A minibinder for an MmcQ/YjbR family protein

The target is a DNA-binding protein of the MmcQ/YjbR family from Actinomycetota, or possibly one domain of it. Its sequence is: MATGEDLRKLALSLPEASERETWGSATFRVRDKIFVMMSADGTGASVKATKDEQSALIAEDPETFTYPAYVGQHGWIGVDVERIGTDHLRELVTEAWRMTAPKRVVRAFDAE

The starting design is a helical minibinder of 67 residues: QNALRENSHFFFPEFFYKVRAALRRAQAGGSDAEFEEEIRRVVQELSDELGLSERSMYRIVYPVLRQ

Computed backbone of the complex, before any changes:
């Protein structure tokens, strides 16, 4: 079981990641582009992904993964933070960052 | 007792509800022109931060304001 603090630590561990509160929700950004948003109580998140990953995750575990309102059509995935495992959360958050960060930064990270 | 968590997509509705409340306060406090300018400002900012086109962002914001 993951927590909002686990999510925060994972997101901020990534190169150039920062946290900013936007409209009452914590947002995690690289170069001011959001890759994760977290609910105020840390129990839910929206994570940038692809439409294919969104469909696969919801089909495999609809209690953990949902189609988020408004931005779901743009490939974001809703996550029940209290249901997801920490390793799976790390994978999703890292991929969201990878989709958002400058390619040069991503290549340096992946070369480690 | 945790029915809201079982509908995890409500996270984004809460976010846009707060955006709607802020825009409606601007609407109540100014002219129609000032309100439309505030909508444009919010759309531009969020589209940049979320990586969506302004067109896509308007398609999200206007229905939120009407609901």
């Amino acid at each position: 079981m993951a927590t909002g603090e686990d999510l925060r630590k994972l997101a901020l561990s990534l190169p150039e990641a920062s946290e900013r509160e936007t409209w009452g929700s914590a947002t995690f950004r690289v170069r001011d582009k959001i890759f994760v948003m977290m609910s105020a109580d840390g129990t839910g998140a929206s994570v940038k992904a692809t439409k294919d990953e969104q469909s696969a995750l919801i089909a495999e575990d609809p209690e953990t993964f949902t189609y988020p309102a408004y931005v779901g059509q743009h490939g974001w995935i809703g996550v029940d933070v209290e249901r997801i495992g920490t390793d799976h959360l790390r994978e999703l958050v890292t991929e969201a960052w990878r989709m958002t960060a400058p390619k040069r930064v991503v290549r340096a990270f992946d070369a480690e | 007792q945790n029915a809201l968590r079982e509908n995890s997509h409500f996270f984004f509705p809460e976010f846009f509800y707060k955006v709607r409340a802020a825009l409606r306060r601007a609407q109540a406090g100014g002219s129609d022109a000032e309100f439309e300018e505030e909508i444009r400002r919010v759309v531009q900012e969020l589209s940049d931060e979320l990586g969506l086109s302004e067109r896509s962002m308007y398609r999200i914001v206007y229905p939120v304001l009407r609901q």

The site consists mainly of strands and neighbouring loops. Target residues I34, M37, S46, V71 and W76 form a largely nonpolar surface, W23 and Y70 present aromatic rings from loops, and R20, R29 and K33 supply positive charge. All structures and outcomes described here are computed predictions, untested by experiment.

Each candidate is made from the best design so far, called the template, and compared with it. Mutations always refer to the binder.

The first candidate carries H9S, in helix 1, where the histidine only grazes target residues T66, Y67, P68 and A69. With H9S, the binder is expected to bind about as tightly, and the template is unchanged. The serine finds no lasting partner, which suggests that the imidazole ring contributes little in this design.

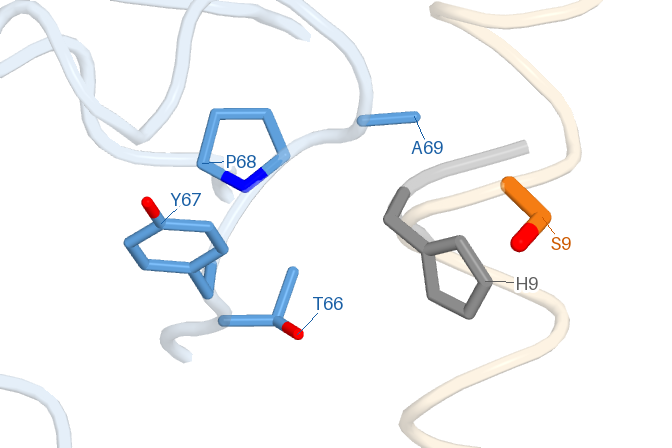
H9S is shown beside target residues T66, Y67, P68 and A69, with the old side chain in gray, the new one in orange and the target's residues in blue. Only one of the repeated predictions is pictured each time, with dashes for its possible hydrogen bonds; a bond that most other predictions lack is treated as absent in the text.

L50Q alters a helix 2 leucine that rests against target M37 and W76. As a result of L50Q, predicted affinity decreases, and the leucine stays. The candidate cannot be placed reliably on the target, so its contacts are unknown. A likely cost is the burial of a polar amide among side chains that offer little to replace its hydrogen bonds with water.

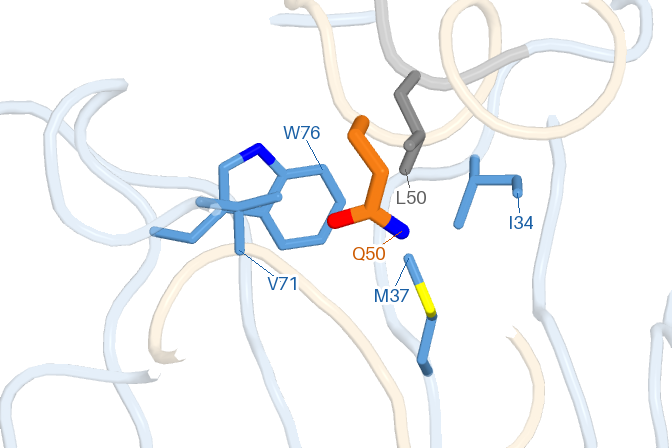
The L50Q candidate is laid onto the template's pose, among target residues I34, M37, V71 and W76.

F11K replaces a helix 1 phenylalanine lying across target M37, M38, S39 and S46. Of the two, the template and the F11K candidate, neither is predicted to be the better binder, so the template stands. The lysine makes no steady contact, and the binder shifts: its F12 leaves target M37, S46 and V71, while its F15 reaches target S25 and its F16 target V71. Either these contacts compensate, or the large ring is worth less than its packing suggests.

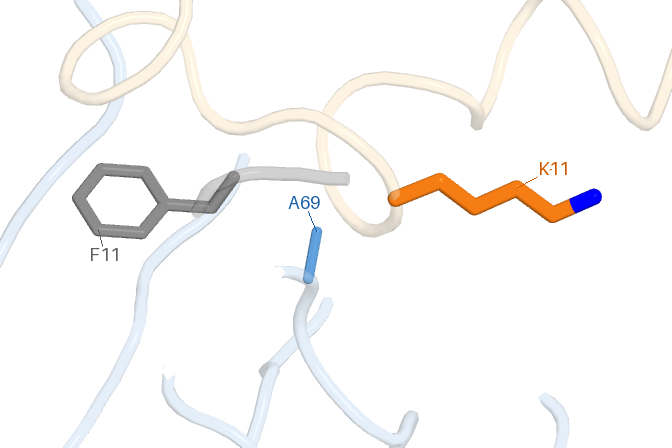
F11K is shown near target A69, with the old binder laid onto the new pose.

F12K makes the same substitution one residue along, where the ring contacts target M37, S46 and V71. For F12K, modelled binding goes down, and the mutation is dropped. No dependable arrangement of the complex emerges. Position 12 probably needs a nonpolar side chain, since a lysine there would have to shed water without a countercharge to meet it.

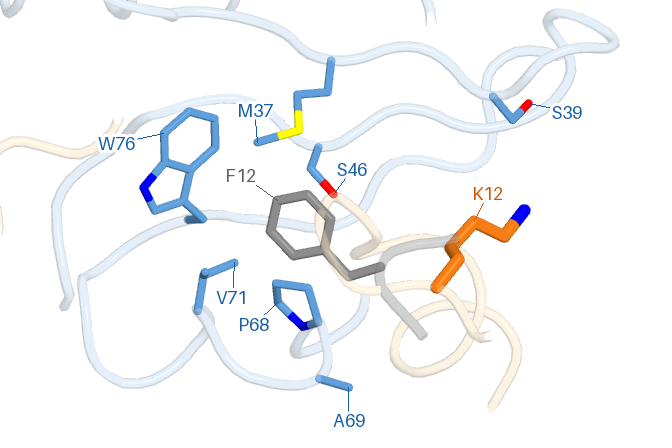
The F12K candidate is laid onto the template's pose, near target residues including M37, S46, V71 and W76.

F15Y adds a hydroxyl to a helix 1 ring that touches target T22, W23 and M37. With F15Y, the binder is expected to bind about as tightly as the template, which is retained. The tyrosine keeps target M37 and exchanges T22 and W23 for T27, apparently an even trade.

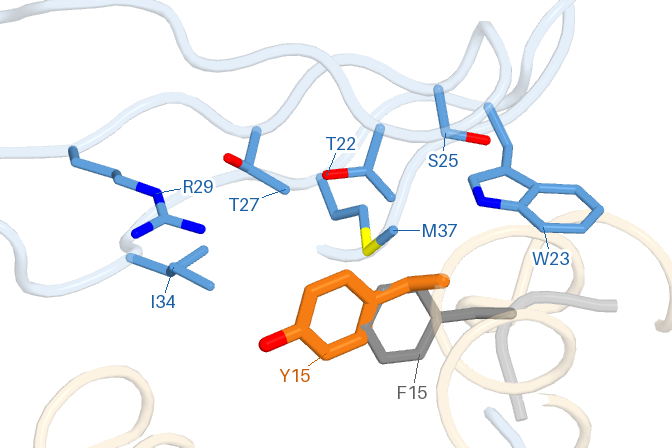
F15Y is shown with target residues including T22, W23, T27 and M37.

G51E places a side chain in the loop after helix 2, where glycine has no consistent contact with the target. As a result of G51E, predicted affinity increases, and this candidate becomes the template. The glutamate lies along target K33 and forms a salt bridge with target K48. Complementing these lysines plausibly outweighs the packing lost elsewhere, between binder P13 and target A69 and Y70, and between binder A22 and target W23.

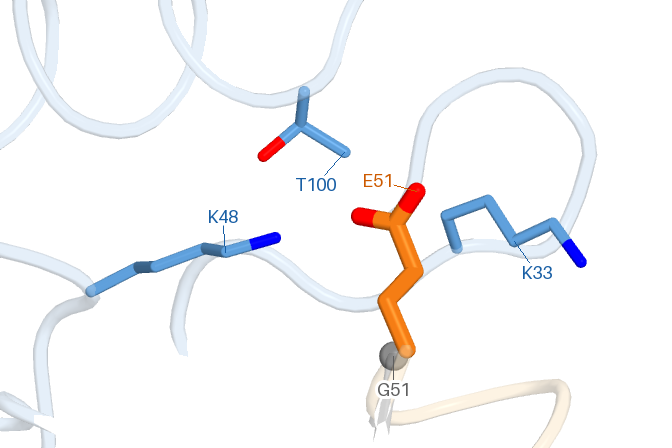
G51E is shown with target residues K33, K48 and T100.

The next candidate combines E14T and E49Y. In helix 1, binder E14 touches target T22 and pairs with target R29. In helix 2, binder E49 forms salt bridges with target R20 and R29, sits near the like charge of target D32, and meets target I34 through both packing and a hydrogen bond between backbones. Of the two, the template and the double mutant, the better predicted binder is the template. The pose moves, and binder T14 has no steady partner. Binder Y49 keeps the contacts with target I34, hydrogen-bonds to R20 and leans on R29, but the salt bridges are gone. Losing negative charge beside the arginines is the likely cause, though the cost cannot be divided between the mutations.

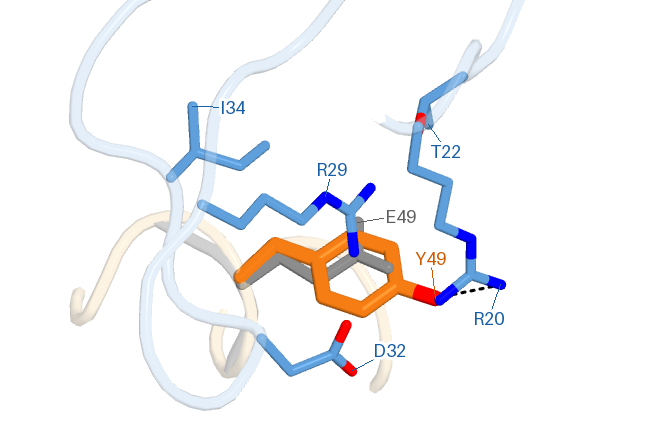
E49Y is shown with target residues R20, T22, R29, D32 and I34.

F11V returns to position 11, whose phenylalanine contacts target G44 in the current template. For F11V, modelled binding goes up sharply, and the candidate is adopted as the template. The binder resettles with the valine against target M37, S39, G44 and A45, while binder P13 regains target A69 and binder A22 regains target W23. A short, branched side chain seems to fit this stretch of strand and let helix 1 seat more closely. That would also explain why lysine, which is long, is predicted to do no better than phenylalanine.

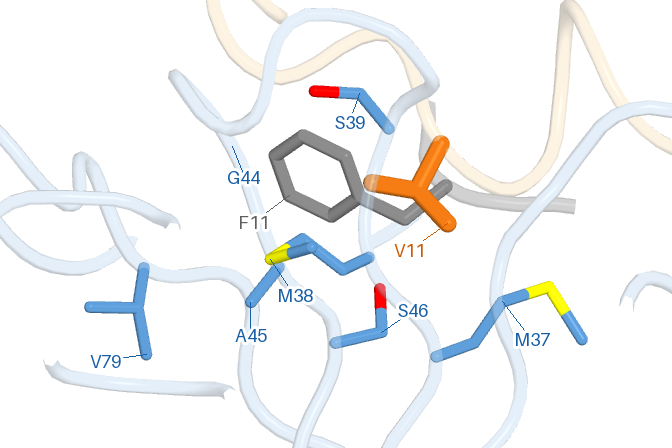
F11V is shown with target residues including M37, S39, G44 and A45.

F12M and L52I are made together. Binder F12 now touches target M37, S46, V71 and W76, and the binder's loop residue L52 touches target H74. With both mutations, the binder is expected to bind more tightly, and both pass into the template. The methionine keeps target M37, S46 and V71, giving up W76 and gaining A69, and the isoleucine adds target V71 to H74. Binder V11 loses target S39. A flexible thioether and a differently branched chain may fit better around target V71 while keeping it in nonpolar company, but neither mutation is tested alone.

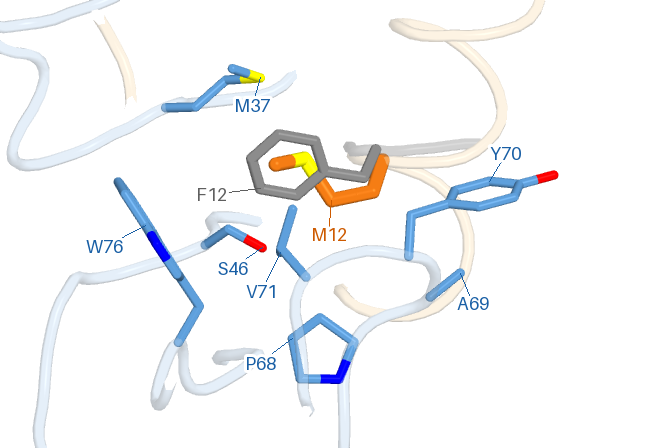
F12M is shown with target residues including M37, S46, A69, V71 and W76.

K18P changes a helix 1 lysine that lies against target W23 and G24. As a result of K18P, predicted affinity decreases steeply, and the lysine is kept. The proline still touches target W23, but the binder moves, its S8 losing target G78 and V79 and its H9 losing target T66. Proline lacks the amide hydrogen that a helix needs, so it probably distorts helix 1 and dislodges contacts several turns away.

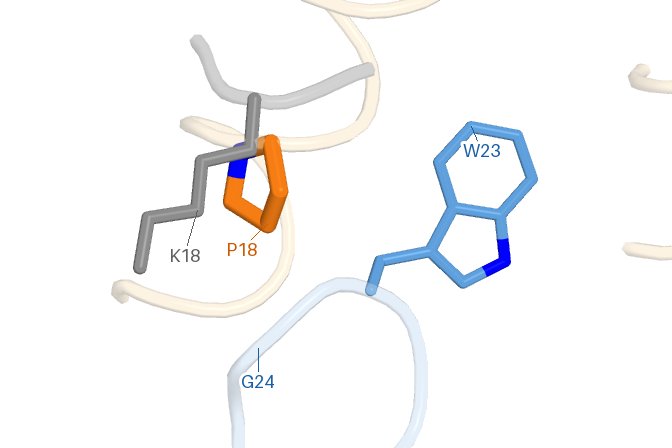
K18P is shown with target residues W23 and G24.

Another candidate pairs F16L, at a helix 1 ring resting on target Y70, with S31G, at a loop serine with no regular target contact. Of the two, the template and this candidate, the template is predicted to be the better binder by far. The leucine scarcely reaches target Y70, the pose changes, and binder S8 parts from target T66, G78 and V79. The loss of aromatic packing is a plausible cause, although a glycine that loosens the binder's loop could also contribute.

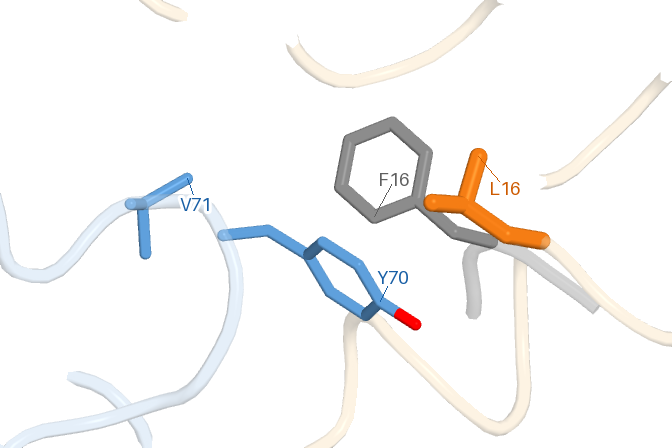
F16L is shown with target residues Y70 and V71.

D48A removes a helix 2 carboxylate. The aspartate has a salt bridge and a backbone hydrogen bond to target K33, but also lies close to target D32. For D48A, modelled binding stays put, and so does the template. The alanine preserves the backbone hydrogen bond. The attraction to the lysine and the repulsion from the target's aspartate disappear together, and may roughly cancel.

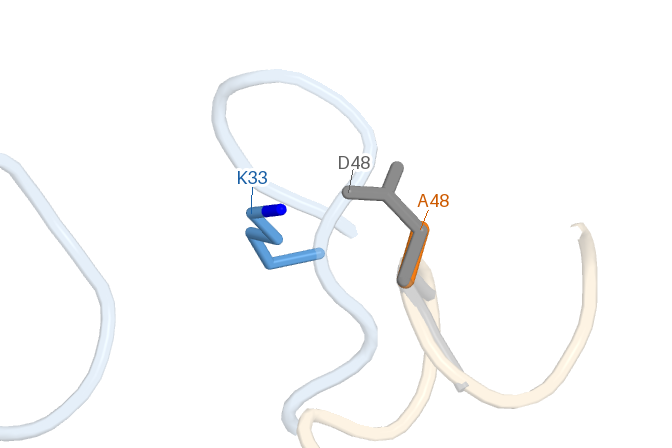
D48A is shown with target residue K33.

V11R puts arginine in place of the valine that now contacts target M37, G44 and A45. With V11R, the binder is expected to bind far less tightly, and the valine remains. In an altered pose, the arginine lies against target T66 and its backbone hydrogen-bonds to that of target A69, while binder S8 loses target T66, G78 and V79. A long, charged side chain apparently cannot occupy the valine's place, in keeping with a preference for a compact residue here.

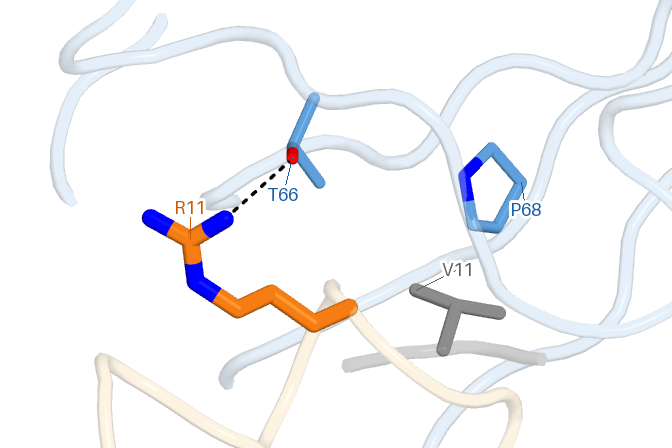
V11R is shown with target residues T66 and P68, with the old binder laid onto the new pose.

N7L and F15M come as a pair. The loop asparagine only brushes target T43, G44 and D80, while the phenylalanine sits on target T22, W23 and M37. With these mutations made, predicted affinity holds, and neither is carried forward. The leucine has no stable contact, and the methionine retains target W23 and M37. Binder S8 loses target T66, G78 and V79, but binder H9 gains target T43 and binder V11 gains target M38 and S39, so the changes may offset one another.

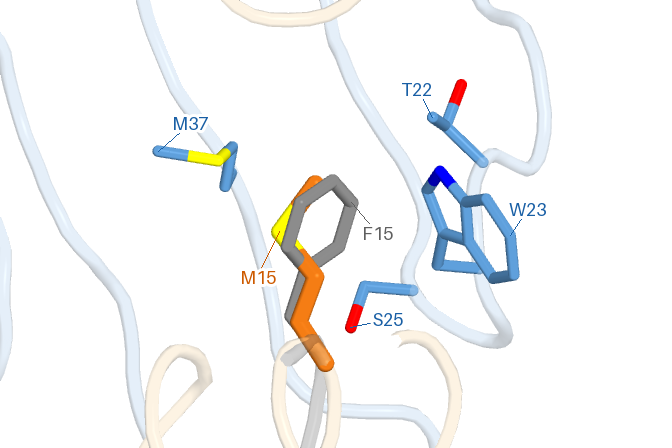
F15M is shown with target residues T22, W23, S25 and M37.

I60E introduces a charge in helix 3, where the isoleucine touches target Y70. Of the two, the template and the I60E candidate, neither is computed to bind better, and the isoleucine is retained. The glutamate still lies against target Y70, and both it and binder S56 hydrogen-bond to target Q73. Its methylene groups presumably stand in for the isoleucine, while the new hydrogen bonds gain little over those with water.

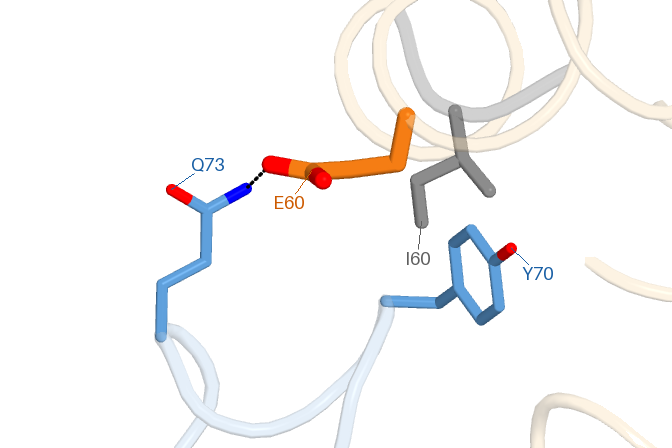
I60E is shown with target residues Y70 and Q73.

F15M is also tried with V43A. The phenylalanine contacts target T22, W23 and M37 as before, whereas the helix 2 valine has no persistent contact with the target. For this pair, modelled binding goes down, and the template is kept. The methionine now touches only target W23, and the contacts of binder V11 and M12 rearrange. Since F15M is tolerated alongside N7L, suspicion falls on V43A, which may weaken the binder's own packing, but no candidate isolates it.

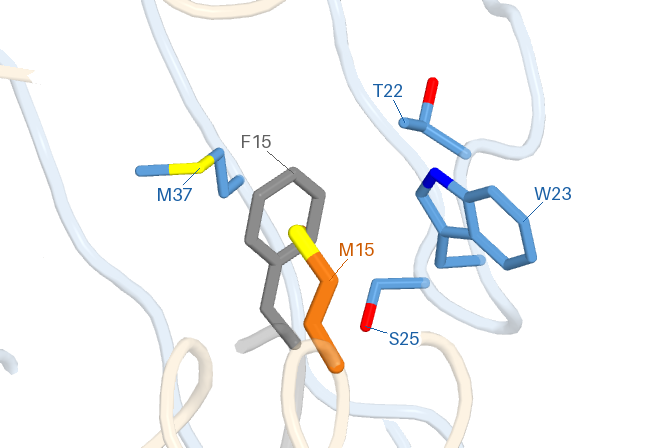
F15M is drawn among target residues T22, W23, S25 and M37.

S8V replaces a serine at the start of helix 1 that hydrogen-bonds to target T66 and lies against target G78 and V79. With S8V, the binder is expected to bind about as tightly, and the serine stays. The valine contacts target T66, G78, V79 and D80, and binder N7 gains a hydrogen bond to target D41. These additions appear to balance the loss of the hydroxyl.

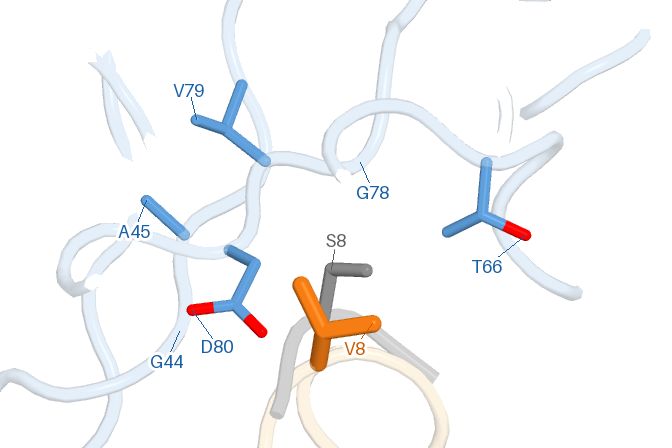
S8V is shown with target residues including T66, G78, V79 and D80.

The best design overall carries F11V, F12M, G51E and L52I. It is predicted to bind far better than the starting design, with a confidently modelled interface. Its sequence is: QNALRENSHFVMPEFFYKVRAALRRAQAGGSDAEFEEEIRRVVQELSDELEISERSMYRIVYPVLRQ

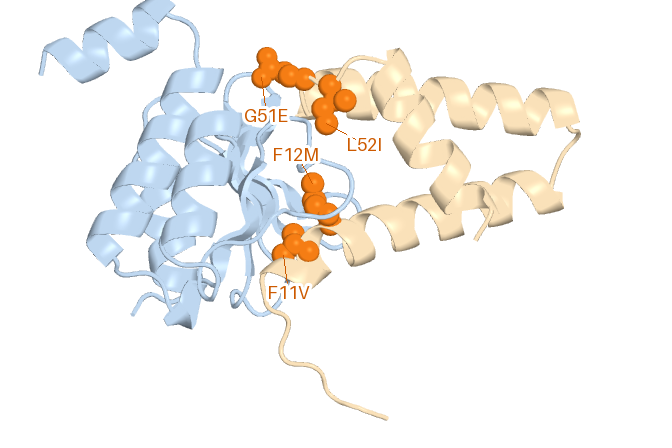
The whole final complex is shown with the target in pale blue, the binder in pale orange and the side chains that differ from the start as orange spheres.

Against this target, the predictions favor a binder whose first helix presents nonpolar side chains of well-matched size. Position 11 does best with a compact valine against target M37, G44 and A45. Position 12 suits a larger hydrophobic residue, with methionine preferred when accompanied by isoleucine at 52, both touching target V71. Leucine at 50 covers target I34 and W76, and phenylalanine at 16 is probably worth keeping against target Y70. Around this core, the predictions favor acidic residues facing the target's basic ones: glutamate at 51 for K48 and, on the evidence of a paired change, glutamates at 14 and 49 for R29 and R20.

Binder positions 8, 9, 15, 48 and 60 each accept a substitution with little predicted effect. The changes to avoid are a polar or charged side chain at 12 or 50, a long or bulky one at 11, and proline within helix 1 at 18. Mutations away from the interface that could loosen the binder's fold also call for caution.